Client: What surface of the target does this binder cover?

Consultant: A patch of strands and neighbouring loops on a bacterial FlgD/Vpr Ig-like domain-containing protein. Nothing here is measured: structures and binding effects alike are a model's predictions.

Client: The target sequence is: MKTATTPVDNLRIQEGASAITQTDFTPNTFRLFDNFPNPFNPTTLIRFQVPGTSHVQLKIYNSLGQEVRTLVNRNQAAGTQSVVWDGRNNAGNSVASGIYYYRLQAGNFVQVKKMMLLR

The starting design, a 71-residue minibinder, is: QSEEEEEEEMRRLGRIMVRILLARLRDLSPRERRRRLRIKRRQFRRPAADPEDPELSVFARAALALLDAAQ

Modelled complex:
Amino acid sequence: MKTATTPVDNLRIQEGASAITQTDFTPNTFRLFDNFPNPFNPTTLIRFQVPGTSHVQLKIYNSLGQEVRTLVNRNQAAGTQSVVWDGRNNAGNSVASGIYYYRLQAGNFVQVKKMMLLR
Amino acid sequence: QSEEEEEEEMRRLGRIMVRILLARLRDLSPRERRRRLRIKRRQFRRPAADPEDPELSVFARAALALLDAAQ
């Protein structure tokens, strides 16, 4: 029956207050947001959505397709996640002004967006 | 993760962004520093007031608060 007291009952059985957050705030899909600000100097916020716990890679590439930085490489819970890129490569060195790409990968999901660093 | 914890993380990220910016501005002339700060305040004002993206708004408001304190 739809009075689906069942979903609420199941949530109460597992955990008290935390049981509602997954149902109410779980996004339906993966999503990669436009970074903010863009252009940036030297910091930008990158956000993405995860619909269920997934292993996520978020990497920065330069215009030649070379990896510049790995910002995320771990399991992520469902929800919207955020990270700041400070314009430095994996070695900790500042990178040059130019076009960069940020790529989100989780299983079969892949999305790439472009951003502009203007020192 | 509660909504309050997510908001605190966004505030933390906003403050981190501004602290990195302020560190990079230390070596600039006072005139160039003021110009750069004015541009940044302008960039953050719109998302700070955007009802359609509350997470970015929380981030932007925290950044603006720290920018204003640095005046």

Take binder Glu55, in helix 3, which forms a salt bridge with target Arg47 and rests against target Thr80. Does mutating Glu55 to Val raise binding?

Consultant: It doesn't; predicted binding falls. Valine only grazes Arg47, and losing the negative charge beside that arginine is the likely cost.

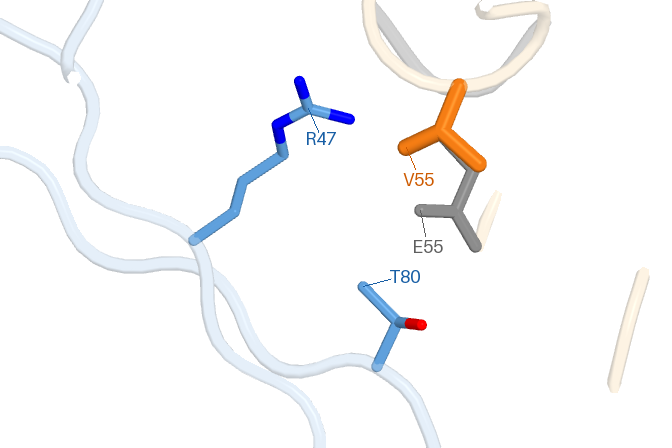
Glu55 to Val near target Arg47 and Thr80, with the old side chain gray, the new one orange and target residues blue. In every panel, a dashed line is a polar contact in that particular model; the discussion ignores those that don't recur across predictions.

Client: Binder Met17, in helix 1, lies against target Pro37, Thr43, Thr44, Leu45 and Val84. Is Met17 to Arg an upgrade?

Consultant: No, it's a large predicted downgrade, with no reliable placement for the binder. A long, charged side chain probably cannot fit this largely nonpolar spot.

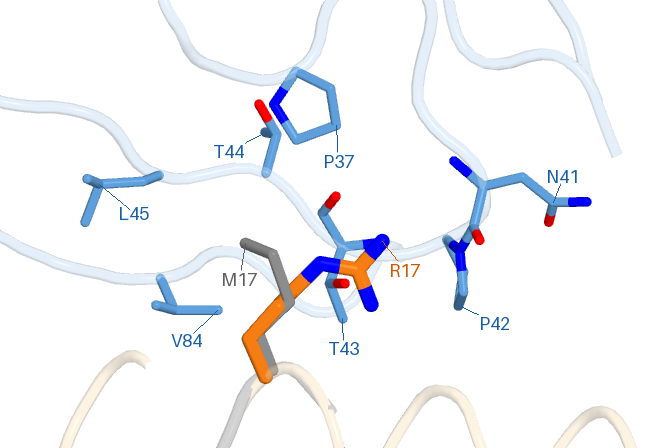
Met17 to Arg, overlaid on the earlier complex, near target Pro37, Thr43, Leu45 and Val84.

Client: Binder Glu6, in helix 1, has no lasting contact, while Gln43, in helix 2, touches target Pro37. True or false: Glu6 to Met together with Gln43 to Ile costs binding.

Consultant: False; the mutant gains predicted binding and becomes the working design. Met6 brushes target Thr80, and Ile43 meets target Phe36 as well as Pro37. Extra nonpolar contact may help, but neither mutation can be credited alone.

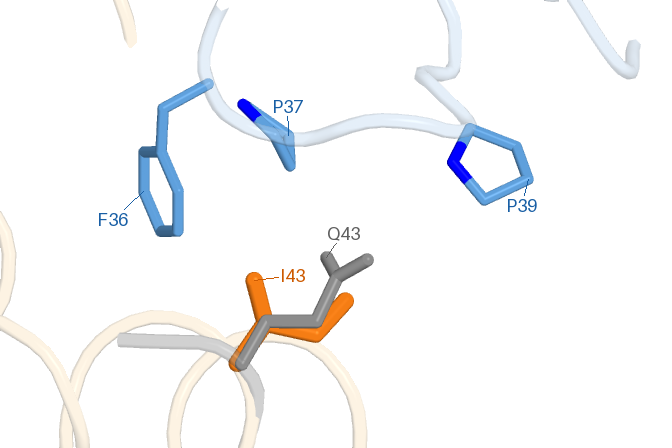
Gln43 to Ile beside target Phe36, Pro37 and Pro39.

Client: Back at the salt bridge to target Arg47, what is the net effect of Glu55 to Asp?

Consultant: Essentially none is predicted, so Glu55 stays. The shorter aspartate hardly reaches Arg47 but remains negative, suggesting that charge matters more than the exact bridge.

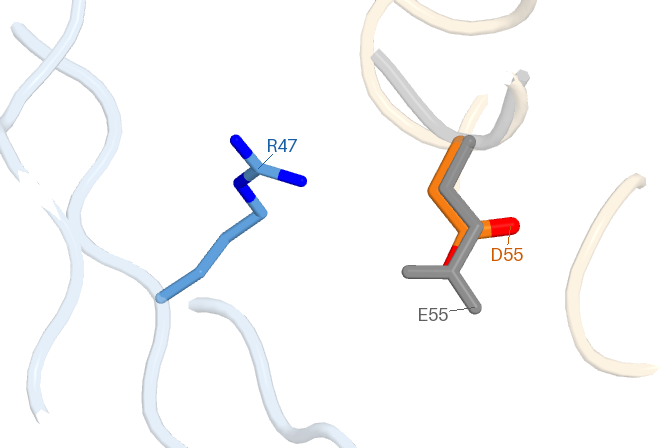
Glu55 to Asp near target Arg47, with the old binder overlaid on the new complex.

Client: Binder Met10, in helix 1, lightly touches target Leu45, Arg47 and Ser82. Does Met10 to Gln strengthen or weaken the complex?

Consultant: It weakens the modelled complex greatly. Gln10 hydrogen-bonds to Ser82, and binder Met6 picks up target Phe25, but apparently neither makes up for placing a polar amide beside Leu45.

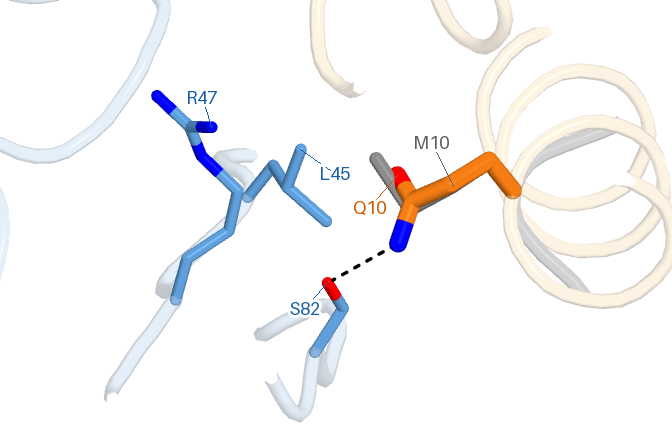
Met10 to Gln among target Leu45, Arg47 and Ser82.

Client: Binder Leu56, in helix 3, sits against target Phe36. How does Leu56 to Glu compare with the working design?

Consultant: It is predicted to bind far worse, with no dependable docked arrangement. A carboxylate is probably a poor substitute for leucine against an aromatic ring.

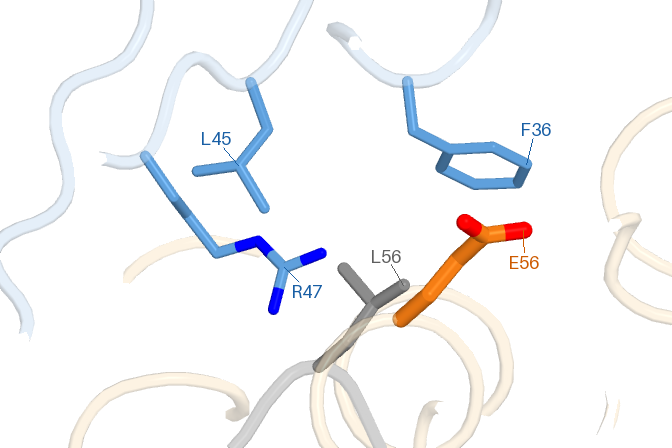
Leu56 to Glu near target Phe36, Leu45 and Arg47.

Client: Binder Leu21, in helix 1, skims target Asn41, Pro42 and Thr43. Tell me whether Leu21 to Val raises binding.

Consultant: It doesn't; predicted binding is flat, and leucine stays. Valine still brushes Asn41 and Thr43, so this light contact seems to tolerate a smaller nonpolar residue.

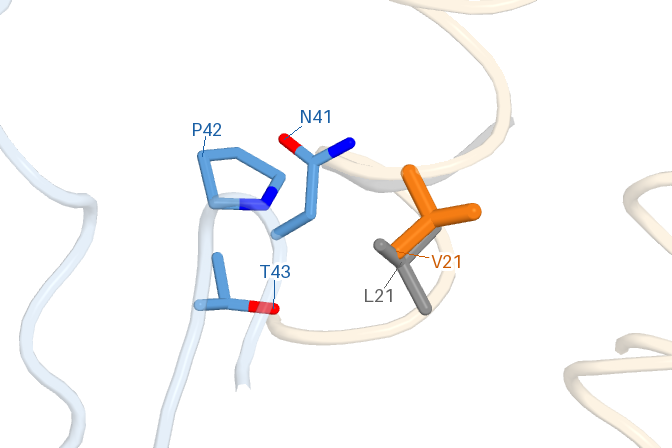
Leu21 to Val beside target Asn41, Pro42 and Thr43.

Client: Binder Arg45, in helix 2, makes no consistent contact with the target. Is Arg45 to Glu an upgrade?

Consultant: No, it's a sideways move in the predictions, and isn't kept. Glutamate finds no partner either, which probably explains why reversing the charge matters so little.

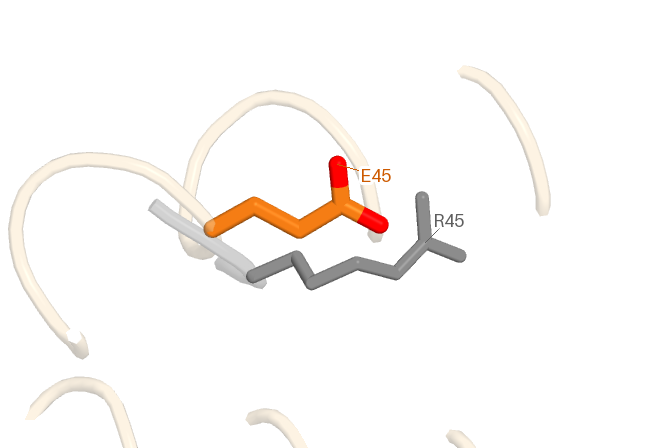
Arg45 to Glu, with no target residue close enough to draw.

Client: Return to binder Leu56, against target Phe36. True or false: Leu56 to Val costs binding.

Consultant: True, much of the predicted binding is lost. Valine still touches Phe36, so the contacts don't explain it. With glutamate also doing badly, I infer that leucine's reach and shape matter along with its nonpolar character.

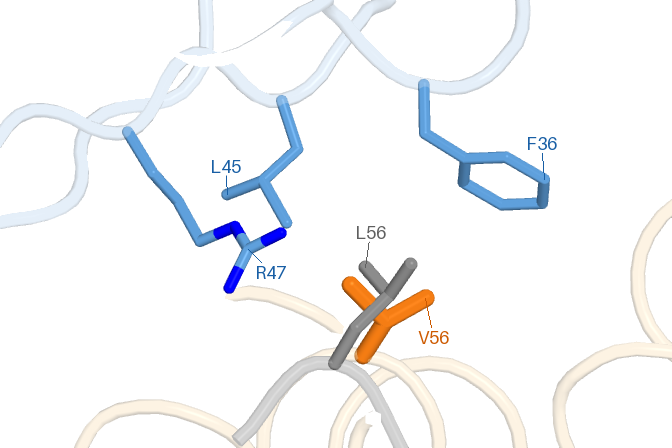
Leu56 to Val near target Phe36, Leu45 and Arg47.

Client: What is the net effect of Glu55 to Lys, where the binder pairs with target Arg47 and touches Thr80?

Consultant: A net loss in predicted binding. Lysine makes only glancing contact with Arg47 and brings a like charge near it. Valine, aspartate and lysine together suggest a preference for an acid here.

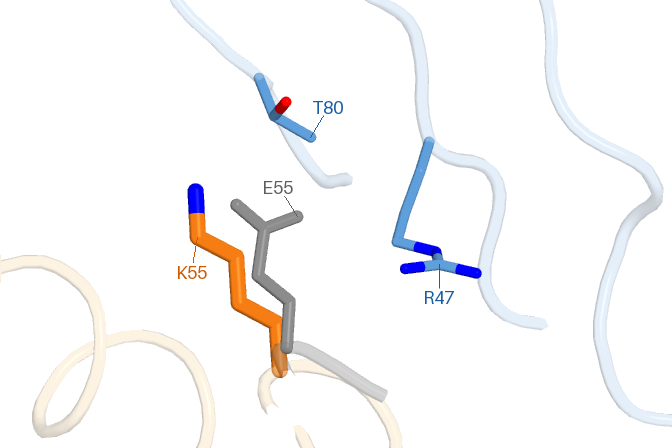
Glu55 to Lys near target Arg47 and Thr80.

Client: Binder Phe59, in helix 3, presses on target Phe36 and Leu45. Does Phe59 to Tyr strengthen or weaken the complex?

Consultant: It weakens it sharply in the model. Tyrosine keeps Leu45 but loses Phe36, and binder Met17 comes away from target Pro37, Thr44 and Leu45. The added hydroxyl may disrupt a close nonpolar fit.

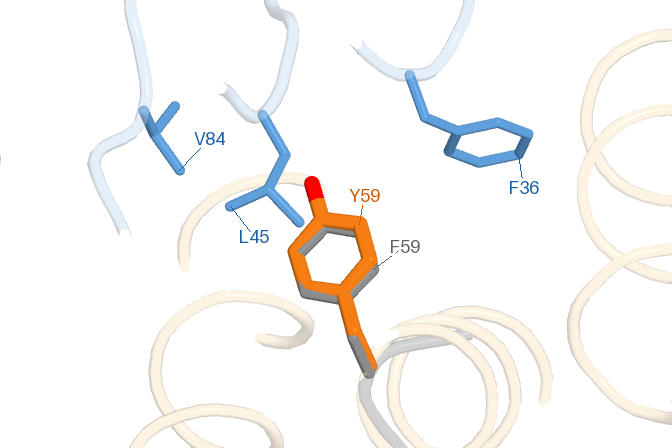
Phe59 to Tyr near target Phe36, Leu45 and Val84, with the old binder overlaid on the new complex.

Client: Binder Pro47, in helix 2, also touches target Phe36. After Pro47 to Gln, how does binding compare?

Consultant: It is predicted to be comparable, so proline stays. Glutamine keeps the Phe36 contact. Binder Leu13 and Leu56 gain target Leu45 and Arg47 respectively, and binder Arg24 hydrogen-bonds to the backbone of target Asp86, while binder Ile43 loses target Pro37. These shifts may cancel out.

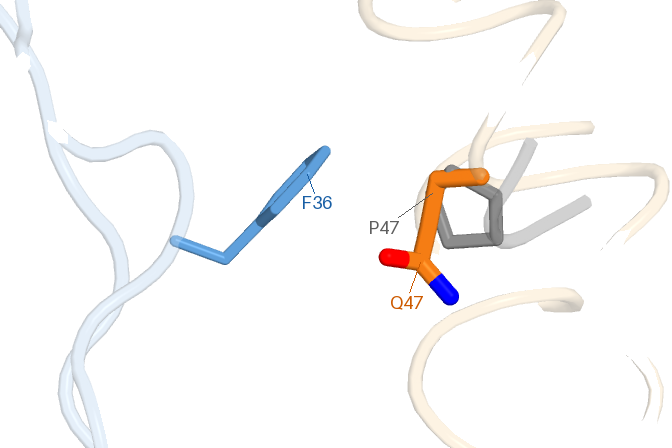
Pro47 to Gln beside target Phe36.

Client: Binder Met17 spans the target patch from Pro37 and Thr43 to Leu45 and Val84. Does Met17 to Ala raise binding?

Consultant: It does, by prediction, and this becomes the working design. Ala17 touches Val84 and makes a backbone hydrogen bond with Thr43. Binder Met10 now settles against target Leu45, and binder Leu21 against target Pro42. Removing bulk probably lets helix 1 sit closer.

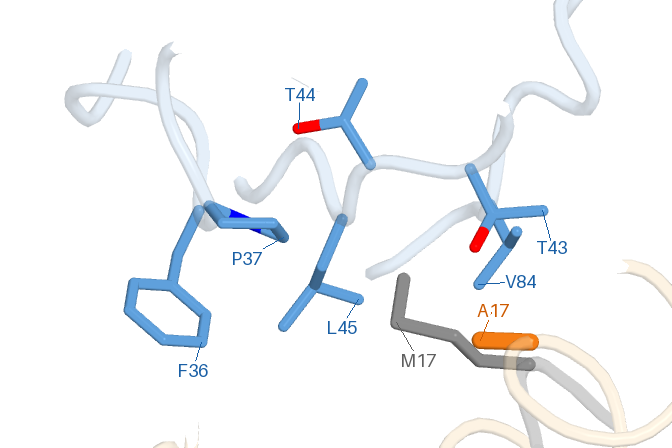
Met17 to Ala among target Phe36, Pro37, Thr43, Thr44, Leu45 and Val84.

Client: In this design, binder Phe59 rests on target Leu45. Is Phe59 to Met an upgrade?

Consultant: No, it's a steep predicted downgrade, and the binder has no trustworthy position. Methionine is nonpolar but flexible; given the tyrosine result, the site seems to need a rigid ring without a polar tip.

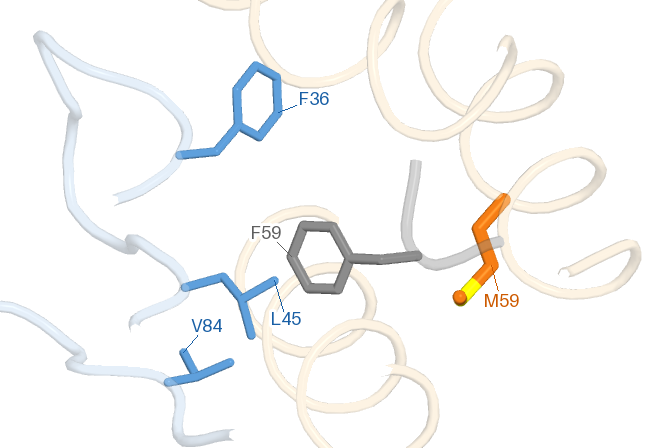
Phe59 to Met, overlaid on the earlier complex, near target Phe36, Leu45 and Val84.

Client: Binder Phe44, in helix 2, contacts target Phe36 and Pro37. True or false: Phe44 to Tyr costs binding.

Consultant: False; predicted binding improves, and Tyr44 joins the working design. It keeps Phe36 but no longer lies against Pro37, so the contacts don't account for the gain. Perhaps this position leaves a hydroxyl more access to water than position 59 does.

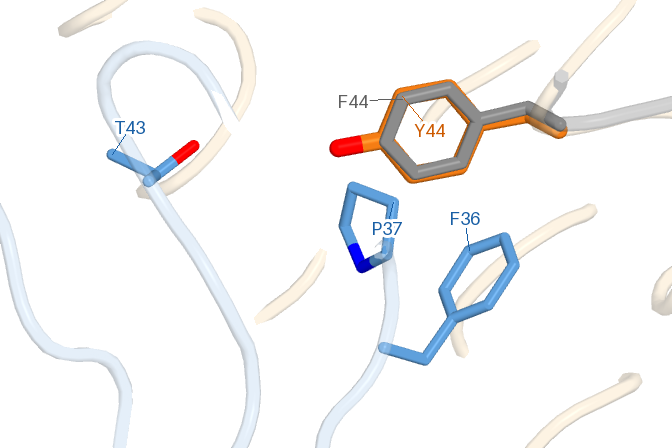
Phe44 to Tyr near target Phe36, Pro37 and Thr43.

Client: Binder Leu21 now leans on target Pro42. What is the net effect of Leu21 to Ile?

Consultant: A net gain in predicted binding, and it is carried forward. Ile21 only brushes target Asn41, Pro42 and Thr43. Binder Phe59 regains target Phe36, while binder Ile20 loses target Asp86. The benefit may come from a small shift in the overall fit.

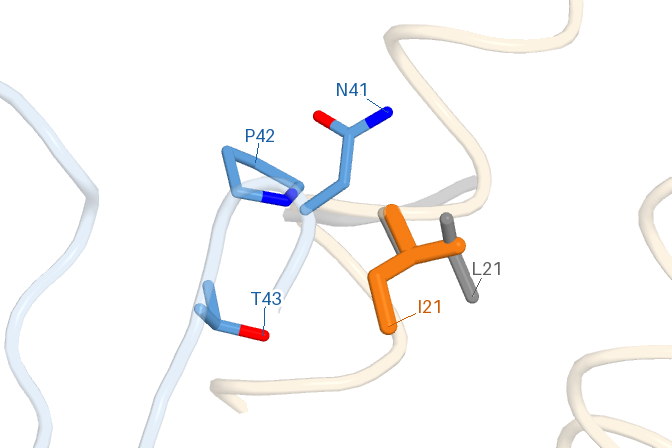
Leu21 to Ile beside target Asn41, Pro42 and Thr43.

Client: Binder Ala17 meets target Thr43 and Val84, and binder Tyr44 meets target Phe36. Does Ala17 to Arg with Tyr44 to Phe strengthen or weaken the complex?

Consultant: The prediction is a much weaker complex, with no convincing binding geometry. The two effects can't be separated here. I suspect arginine most, since it was very damaging alone earlier, though the return to phenylalanine also undoes a gain.

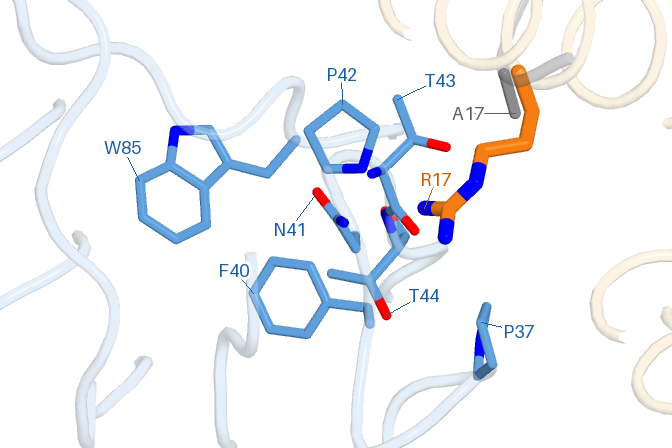
Ala17 to Arg, overlaid on the earlier complex, near target Pro37, Phe40, Thr43 and Trp85.

Client: Consider Ala17 to Val alone, where the binder has its backbone hydrogen bond to target Thr43 and touches Val84. How does it compare with the working design?

Consultant: It is expected to bind worse. Valine contacts both residues, but the hydrogen bond is gone. Its branched side chain probably holds the helix away.

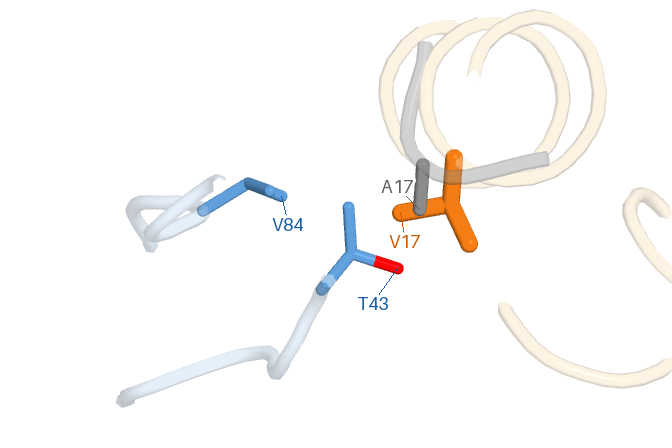
Ala17 to Val beside target Thr43 and Val84.

Client: And does Ala17 to Asn, against the same target Thr43 and Val84, raise binding?

Consultant: It doesn't; it lowers predicted binding greatly. Asn17 hydrogen-bonds to Thr43 but gives up Val84. Binder Phe59 loses target Phe36, while binder Glu3 gains target Phe25. Added bulk and polarity together seem to unsettle the interface.

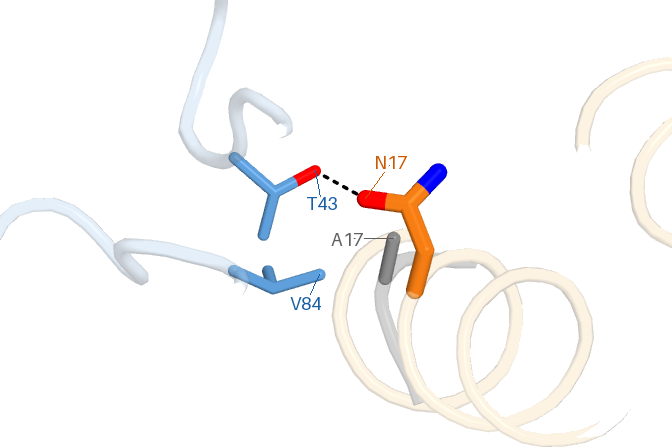
Ala17 to Asn beside target Thr43 and Val84.

Client: Which design comes out best overall?

Consultant: The one carrying Glu6 to Met, Met17 to Ala, Leu21 to Ile, Gln43 to Ile and Phe44 to Tyr. It is predicted to bind far better than the start, with a confidently modelled interface.

Its sequence is: QSEEEMEEEMRRLGRIAVRIILARLRDLSPRERRRRLRIKRRIYRRPAADPEDPELSVFARAALALLDAAQ

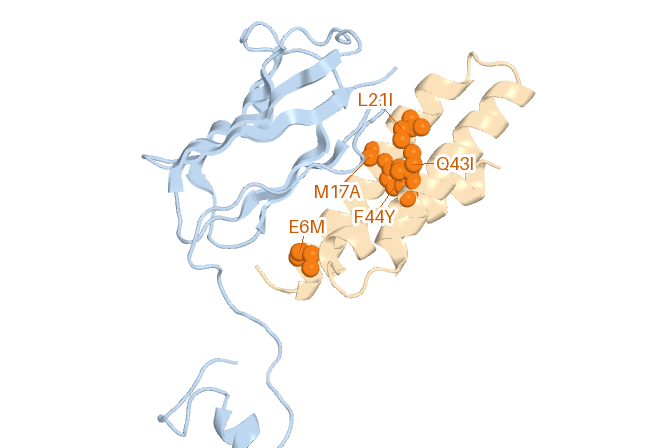
The final complex, with the target pale blue, the binder pale orange and side chains that differ from the start as orange spheres.

Client: So what does this target want from a binder?

Consultant: The predictions favor a closely fitted nonpolar cover for target Phe36 and Leu45. Binder Leu56 and Phe59 look especially demanding, with Met10 beside Leu45 and with Ile43, Tyr44 and the more tolerant Pro47 around Phe36.

Along helix 1, they favor tiny Ala17 against target Thr43 and Val84, and Ile21 by the target's Pro42 loop. Binder Leu13, Ile20 and Arg24 also contact the target, but their preferences are untested. Near target Arg47, an acid is favored at binder position 55, either glutamate or aspartate, and binder Asp53 supplies another salt bridge.

They argue against bulk or polarity at binder position 17, glutamine at 10, valine or lysine at 55, glutamate or valine at 56, and tyrosine or methionine at 59. On this surface, a new side-chain hydrogen bond is not predicted to repay the loss of a good nonpolar fit.